The target is a phage immunity repressor protein from Enterobacterales, possibly a single domain of it: MATTLTPSHPQFVFVFAAVRRADRKPRICMLRTVASDEHAARLSLVRDYVLSFAGRLPVAEVRA

The starting antibody Fv, with heavy (H:) and light (L:) chains each numbered sequentially: VH: EVQLVESGGGLVQPGGSLRLSCAASGFTLSSSEMHWVRQAPGKGLEWVAYINVDRGFKYYADSVKGRFTISADTSKNTAYLQMNSLRAEDTAVYYCARASLLRGRATLPFAYWGQGTLVTVSS VL: DIQMTQSPSSLSASVGDRVTITCRASQSVSSYLAWYQQKPGKAPKLLIYSASSLQSGVPSRFSGSRSGTDFTLTISSLQPEDFATYYCQQNLQISSTFGQGTKVEIK

Predicted structure:
């Protein structure tokens, strides 16, 4: 049985203000990732970063 | 067909100002993520500035923060980079680029680049 | 903040060779890694995005892979038009960073 990797939900750009967990002195950086919801966006990052939600932005998909 | 065309480069003295334009065609700047990337002669690529045109979020490289301003005019479908207090180390070819969501993948690569415009800061 | 360490800085190869270029991120970038080709006097051209996805119009001899924070661009059989400089880029951070480049030259 073949597994397809086709998104089933609309995608958005999620922006986070983030501090790296490994850093001894906190430094804020701005991350953005594409996901269908905020939970999904956080999952790939939460191990490495403390995240503060900063926004959800529309994204225009380009077909070519 | 998507195209980006930079203009406004030239020779300027240190401390001077210059405004770069990035005229877009084949797509509408609204809901777009636009970037400026520069390349000093013989050197690698350096990200400079970002704008999310729809929401007006703007971010800058530390090397240009406070001196450069990115903006967009959706009625002219054009992005801009206002460069003030120019220094010799700002000498570079400046590219505008569009970060795009490509089918089936959840990343925003720079899929479209302009041809670049040369800025030379020299006395 | 994320450093992209690209190696080698340059290499010499012959037409038909298999070429491997590597890029290491100083911290996780997830799959937010792209590869670009740049020829003298031209803008960079996107080859690979999302670590391993081939951009439309790019020959299948180009491929990308990821192992943790290590990323590889492979050209399976080098062609005359592939002599160029190659850059990796992370763009998980909005302040994205590029590797320093790898120049591929004729041996």
């Amino acid at each position: 049985m073949a597994t397809t990797l086709t998104p089933s939900h609309p995608q958005f750009v999620f922006v986070f203000a983030a501090v790296r967990r490994a850093d001894r002195k906190p430094r804020i950086c701005m991350l953005r990732t594409v996901a269908s919801d905020e939970h999904a966006a956080r999952l790939s990052l939460v191990r490495d970063y403390v995240l503060s939600f900063a926004g959800r932005l529309p994204v225009a998909e380009v077909r070519a | 067909e998507v195209q980006l065309v930079e203009s406004g480069g030239g020779l300027v003295q240190p401390g001077g100002s210059l405004r770069l334009s990035c005229a877009a065609s084949g797509f509408t700047l609204s809901s777009s993520e636009m970037h400026w990337v520069r390349q000093a002669p013989g050197k690698g690529l350096e990200w400079v500035a970002y704008i999310n045109v729809d929401r007006g979020f703007k971010y800058y490289a530390d090397s240009v923060k406070g001196r450069f301003t990115i903006s967009a005019d959706t009625s002219k479908n054009t992005a801009y980079l206002q460069m003030n207090s120019l220094r010799a180390e700002d000498t570079a070819v400046y590219y505008c680029a569009r970060a795009s969501l490509l089918r089936g993948r959840a990343t925003l690569p720079f899929a479209y680049w302009g041809q670049g415009t040369l800025v030379t800061v020299s006395s | 903040d994320i450093q992209m360490t690209q190696s080698p800085s340059s290499l010499s190869a012959s037409v038909g060779d298999r070429v491997t270029i590597t890029c290491r991120a100083s911290q996780s970038v997830s799959s937010y890694l792209a590869w670009y080709q740049q020829k003298p006097g031209k803008a960079p051209k996107l080859l690979i995005y999302s670590a391993s996805s081939l951009q439309s119009g790019v020959p299948s001899r180009f491929s990308g892979s990821r192992s943790g924070t290590d990323f590889t661009l492979t050209i399976s059989s080098l062609q005359p038009e592939d002599f160029a400089t190659y850059y990796c880029q992370q763009n998980l951070q909005i302040s994205s960073t590029f590797g320093q480049g790898t120049k591929v030259e004729i041996k």

Every structure and binding change described here was predicted by computation, not observed in an experiment.

## Round 1: L:Ser30

The first replacement was L:serine 30 to aspartate, in CDR-L1, where the serine only grazed the target's Ser44. Incorporating it was predicted to leave affinity about the same. The aspartate made equally little contact, so its charge probably had little to act on. The starting design remained the current lead.

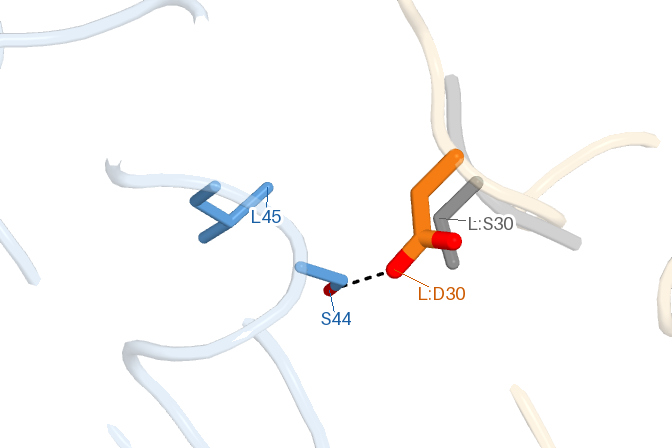
L:serine 30 to aspartate near target Ser44 and Leu45, with the old side chain gray, the new one orange and target residues blue. These views use one predicted model apiece and draw its polar contacts as dashes; the text goes by what most predictions agree on, which may be fewer bonds.

## Round 2: H:Asn52

Next came H:asparagine 52 to tyrosine, in CDR-H2. The asparagine rested against target Leu57.

Taken on its own, this replacement appeared to favor binding in the model, and it entered the current lead. The tyrosine packed against both Leu57 and Pro58 and hydrogen-bonded to the Pro58 backbone. It likely suited this stretch because its ring can cover nonpolar side chains while its hydroxyl reaches the main chain.

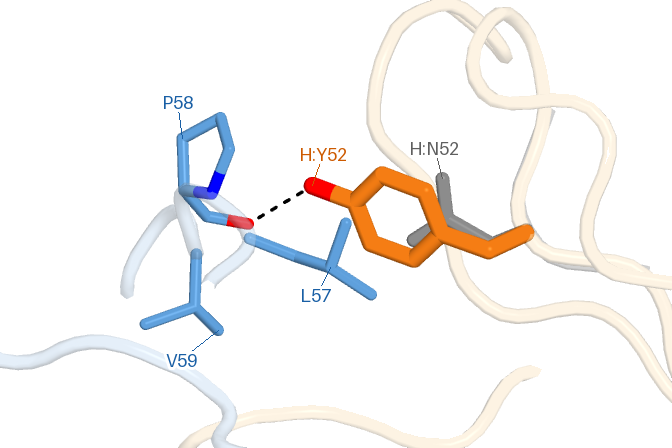
H:asparagine 52 to tyrosine beside target Leu57, Pro58 and Val59.

## Round 3: H:Arg55, H:Arg103 and L:Leu92

This round combined H:arginine 55 to histidine, H:arginine 103 to leucine and L:leucine 92 to asparagine. H:Arg55 lay against target Leu57, and H:Arg103 against Glu61, close to the like-charged Arg63. L:Leu92 touched Leu31 and Leu45 and paired its backbone with that of Arg32.

The predicted consequence for complex formation was a large loss, and the set was dropped. The variant could not be placed reliably on the target, leaving no contacts to interpret. Putting a polar amide between two target leucines may have hurt, but no single replacement could be blamed.

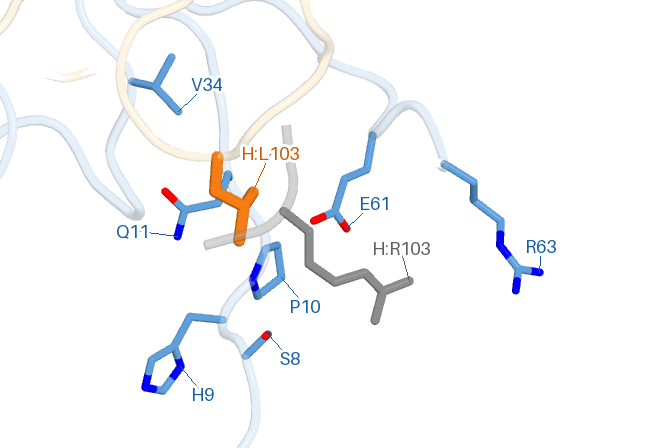
H:arginine 103 to leucine, laid onto the earlier design's pose, near target Gln11, Glu61 and Arg63.

## Round 4: H:Phe57 and L:Asn91

Here H:phenylalanine 57 to alanine came with L:asparagine 91 to threonine. The phenylalanine packed against target Leu57, while the asparagine lay against Arg32 and made a backbone hydrogen bond to it.

I'd call the pair a predicted loser for binding, and it was not kept. The alanine had no lasting contact, the threonine kept only the hydrogen bond, and H:Leu101 let go of Glu61. Removing an aromatic ring from a nonpolar contact was a plausible cost, though it was not tested alone.

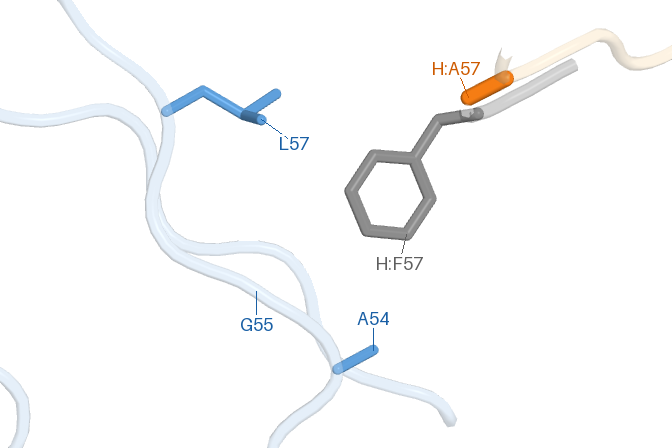
H:phenylalanine 57 to alanine near target Ala54, Gly55 and Leu57.

## Round 5: L:Leu92 and L:Ile94

Both replacements fell in CDR-L3: L:leucine 92 to isoleucine and L:isoleucine 94 to serine. The leucine touched target Leu31 and Leu45, and the isoleucine Met30 and Arg32. Their backbones bonded to a target strand at Arg32 and Met30, respectively.

In terms of predicted binding, this was a step backward from the current lead, which stayed. Both backbone bonds survived, and L:Gln93 added one to Arg32. However, L:Ile92 lost Leu31 and L:Ser94 lost its packing altogether, suggesting that backbone pairing needed nonpolar side chains to support it.

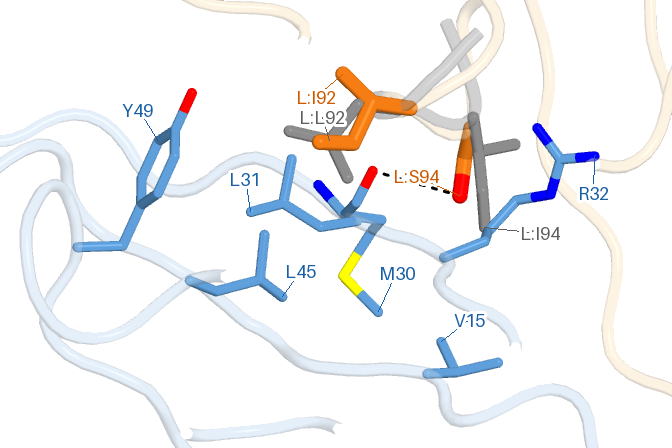
L:leucine 92 to isoleucine and L:isoleucine 94 to serine, with target Met30, Leu31, Arg32 and Leu45.

## Round 6: H:Arg103

H:arginine 103 to glycine removed the CDR-H3 side chain that lay against target Glu61 and near Arg63.

Incorporating it was not expected to alter affinity much, and the arginine stayed. The glycine made no stable contact, and H:Leu101 lost its backbone bond to Val62. Relief from charge repulsion may have offset those losses, or this edge may have contributed little.

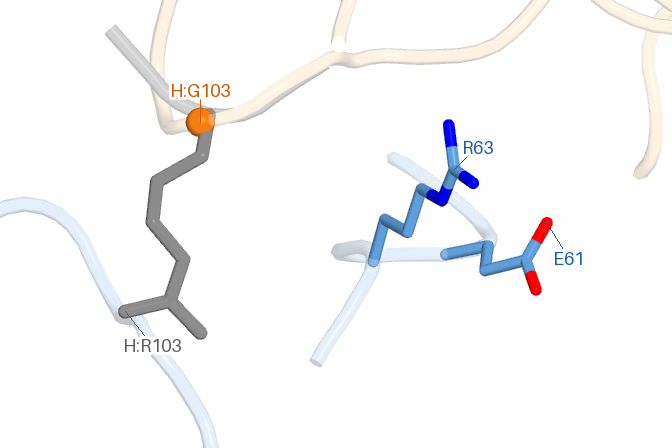
H:arginine 103 to glycine near target Glu61 and Arg63.

## Round 7: H:Leu101, L:Gln27 and L:Tyr32

The replacements were H:leucine 101 to isoleucine, L:glutamine 27 to aspartate and L:tyrosine 32 to valine. H:Leu101 touched target Gln11, Val59 and Glu61 and paired with the Val62 backbone. L:Gln27 hydrogen-bonded to Arg20 and Tyr49, and L:Tyr32 to Thr33 and the Val34 backbone.

Taken together, they appeared to disfavor binding strongly in the model and were discarded. The isoleucine touched Val34 and Val59 but lost the backbone bond. The aspartate formed a salt bridge with Arg20, yet gave up Tyr49 and sat near the negative Asp23. The valine lost contact, and L:Asn91 lost its bond to Arg32. New contacts elsewhere, including one from H:His35 to Arg32, apparently could not repay so many broken hydrogen bonds.

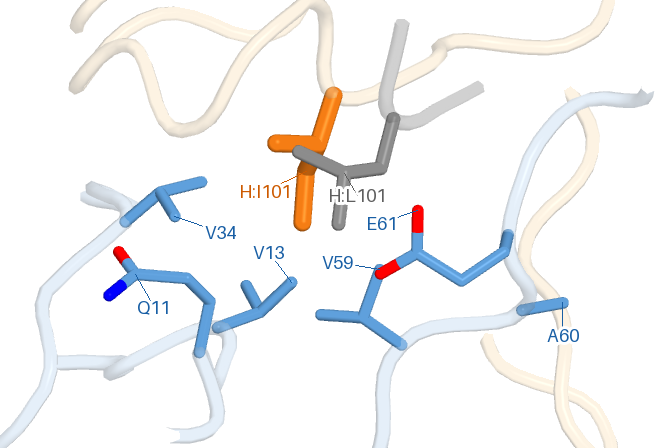
H:leucine 101 to isoleucine among target Gln11, Val34, Val59 and Glu61.

## Round 8: H:Tyr50, H:Tyr112 and L:Ser56

This round made H:tyrosine 50 to phenylalanine, H:tyrosine 112 to arginine and L:serine 56 to glutamine. H:Tyr112 packed against target Val62, while H:Tyr50 and L:Ser56 only brushed Leu57 and Ala64, respectively.

The computed effect on complex formation was essentially nil, so the current lead stood. None of the new residues held a contact, H:Arg55 gained Pro58, and H:Leu108 lost Val13. The three positions seemed peripheral to binding.

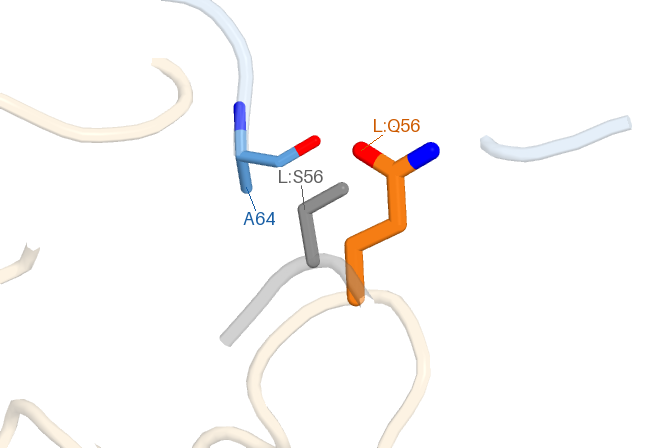
L:serine 56 to glutamine near target Ala64.

## Round 9: H:Val53, L:Ser30 and L:Asn91

H:valine 53 to histidine was joined by L:serine 30 to glycine and L:asparagine 91 to glutamine. The valine had no regular target contact, the serine skimmed Ser44, and the asparagine touched Arg32 and made a backbone bond to it.

I'd call this set a predicted winner for binding, and all three replacements entered the current lead. Neither the histidine nor the glycine engaged the target, and the glutamine kept only the backbone bond. The contacts did not explain the gain.

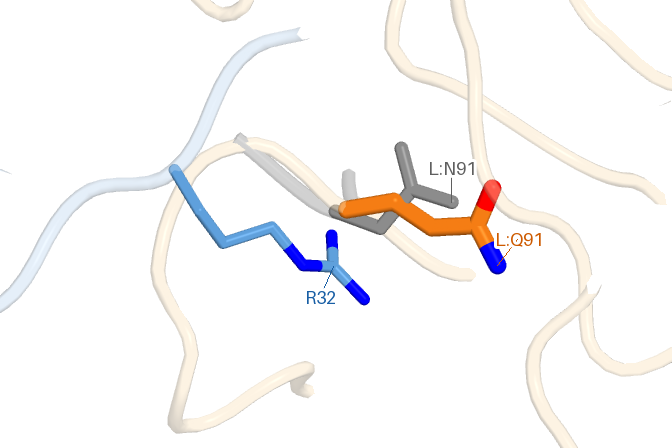
L:asparagine 91 to glutamine beside target Arg32.

## Round 10: L:Ser96

L:serine 96 to glutamine lengthened a CDR-L3 side chain that had only marginal contact with target Arg32.

For modelled binding, it was a step down from the current lead, and the serine stayed. The glutamine engaged Arg32 no better, although H:Leu101 gained Gln11 and L:Leu92 gained Tyr49. Crowding was possible, but the contacts offered no clear cause.

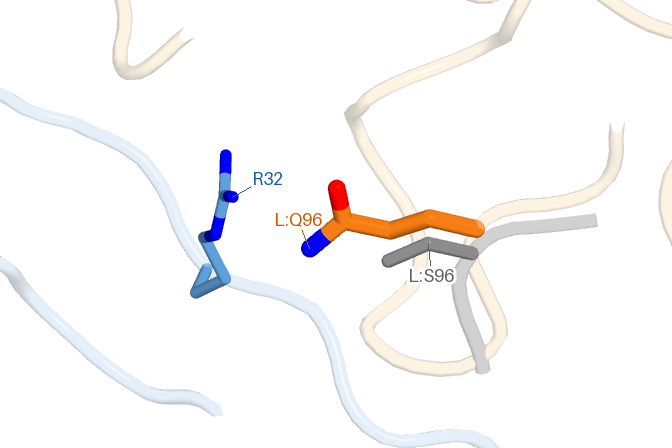
L:serine 96 to glutamine near target Arg32.

## Round 11: H:Ser100 and H:Pro109

CDR-H3 received H:serine 100 to asparagine and H:proline 109 to alanine. The serine just reached target Val62, and the proline had no consistent contact.

Incorporating both was predicted to boost affinity, and they joined the current lead. Neither new residue held on to the target, but the pose shifted. H:Glu33 gained Leu57, H:Tyr52 gained Val59, H:Phe57 traded Leu57 for Ala54, and H:Leu101 left Val34 and Val59. Proline restricts the backbone, so the pair may have let the loop settle into a better fit, though their separate roles were unknown.

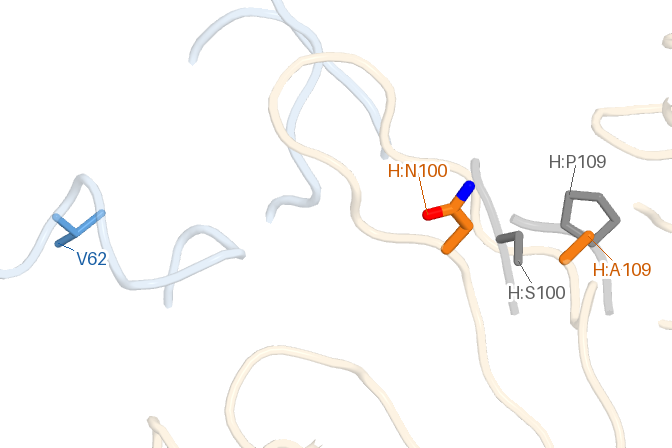
H:serine 100 to asparagine and H:proline 109 to alanine, with target Val62.

## Round 12: L:Gln27

L:glutamine 27 to leucine changed a residue that lay against target Arg20 and hydrogen-bonded to both it and Tyr49.

By itself, it appeared to disfavor binding in the model and was set aside. Leucine kept the packing but could form neither bond. Other contacts rearranged too, and H:Gly104 lost its backbone bond to Gln11. Together with the aspartate of round 7, this suggested a preference for a neutral polar side chain that reaches both partners.

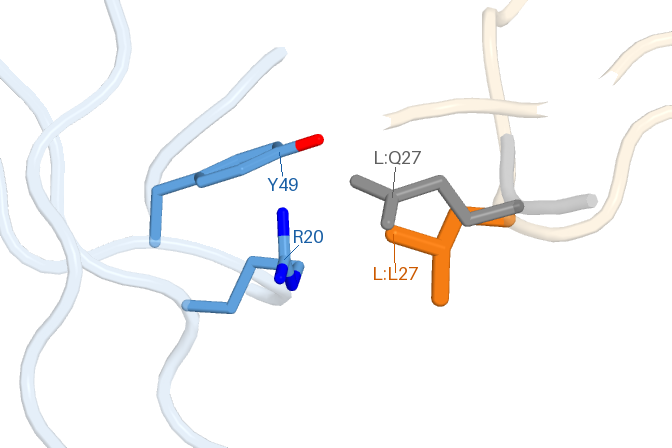
L:glutamine 27 to leucine beside target Arg20 and Tyr49.

## Round 13: H:Tyr50 and L:Ile94

H:tyrosine 50 to tryptophan was paired with L:isoleucine 94 to tyrosine. H:Tyr50 hardly reached target Leu57, while L:Ile94 packed against Met30 and Arg32 and bonded to the Met30 backbone.

The predicted result for complex formation was a loss, and neither was kept. The tryptophan found no stable contact. L:Tyr94 retained the isoleucine's contacts and added Val15 and Leu31, while H:His35 bonded to Arg32. These additions did not account for the decline, though two larger rings may have strained the fit.

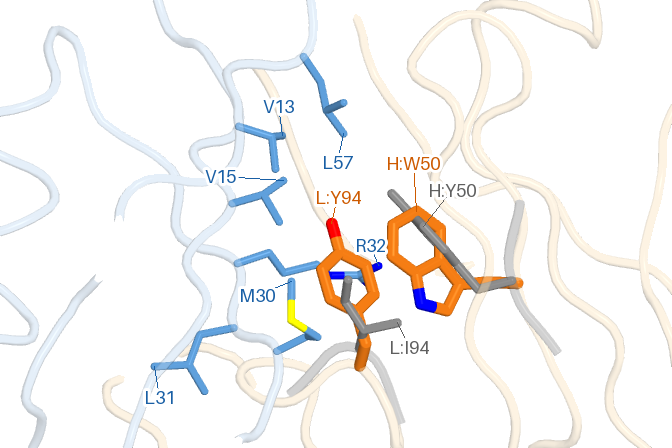
L:isoleucine 94 to tyrosine and H:tyrosine 50 to tryptophan, near target Val15, Met30, Leu31, Arg32 and Leu57.

## Round 14: H:Leu101

H:leucine 101 to methionine altered a side chain that now rested on target Val13 and Leu57.

I'd call it neutral for predicted binding, and the leucine remained. Methionine kept both contacts and reached Pro58, while H:Tyr52 lost Val59. One flexible nonpolar side chain seemed to serve about as well as the other.

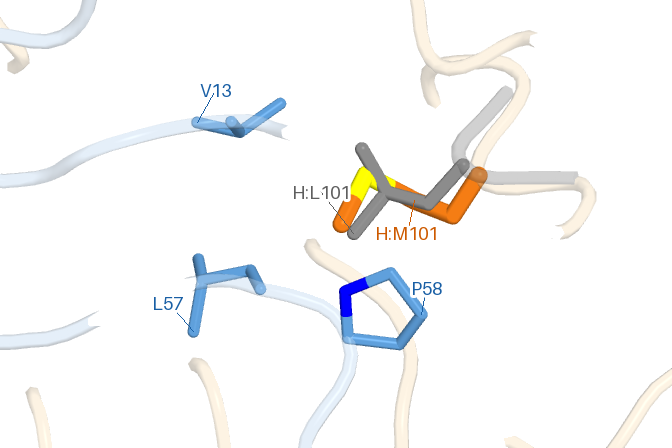
H:leucine 101 to methionine with target Val13, Leu57 and Pro58.

## Round 15: H:Glu33 and H:Gly104

This round combined H:glutamate 33 to serine with H:glycine 104 to asparagine. The glutamate formed a salt bridge with target Arg32 and also touched Leu57. The glycine paired its backbone with that of Gln11.

In terms of predicted binding, this was a long step backward from the current lead, and it was rejected. No dependable pose emerged. Serine cannot supply the salt bridge, and asparagine may not fit where glycine approached so closely, so either could have been responsible.

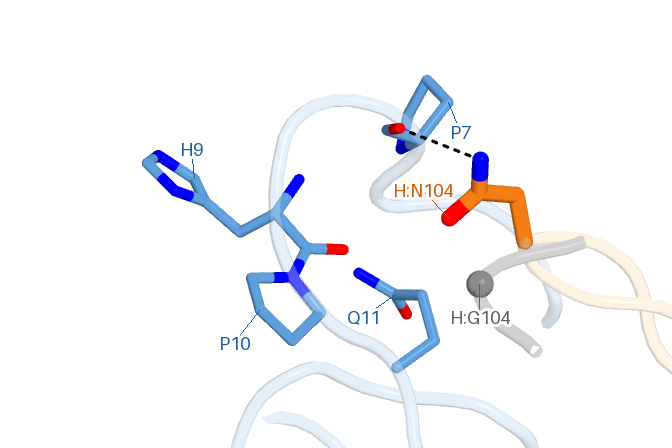
H:glycine 104 to asparagine near target Pro7, His9, Pro10 and Gln11.

## What the predictions favored

The best design came from round 11 and carried H:Tyr52, H:His53, H:Asn100, H:Ala109, L:Gly30 and L:Gln91. It was predicted to bind far better than the start, with moderate confidence in its interface.

Its sequence: VH: EVQLVESGGGLVQPGGSLRLSCAASGFTLSSSEMHWVRQAPGKGLEWVAYIYHDRGFKYYADSVKGRFTISADTSKNTAYLQMNSLRAEDTAVYYCARANLLRGRATLAFAYWGQGTLVTVSS VL: DIQMTQSPSSLSASVGDRVTITCRASQSVGSYLAWYQQKPGKAPKLLIYSASSLQSGVPSRFSGSRSGTDFTLTISSLQPEDFATYYCQQQLQISSTFGQGTKVEIK

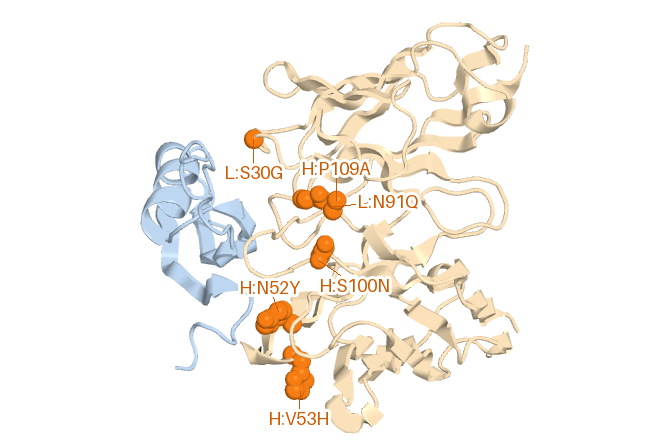
The final complex, with the target pale blue, the binder pale orange and side chains that differ from the start as orange spheres.

The predictions favored a binder that gripped the target strand from Met30 to Val34. Around Arg32, that meant an acidic H:Glu33, backbone bonds from L:Gln91, L:Leu92 and L:Ile94, and medium-sized nonpolar side chains at L:92 and L:94. L:Tyr32 supplied a ring and hydrogen bonds at Thr33 and Val34, while the amide of L:Gln27 bridged Arg20 and Tyr49.

On the nonpolar surface formed by Val13, Val15, Ala54, Leu57 and Val59, the model favored tyrosine at H:52, the only gain traced to a single replacement. The best design also had phenylalanine at H:57 and leucines at H:101 and H:108, with methionine tolerated at H:101. H:Gly104 and H:Ala106 paired with the Gln11 backbone.

The predictions argued against removing the hydrogen bonds at L:27 or lengthening L:96 to glutamine. With less certainty, because the replacements came in groups, they also argued against shrinking the contacting aromatics, making L:92 or L:94 polar, enlarging H:50 and L:94 together, or giving up H:Glu33 and H:Gly104.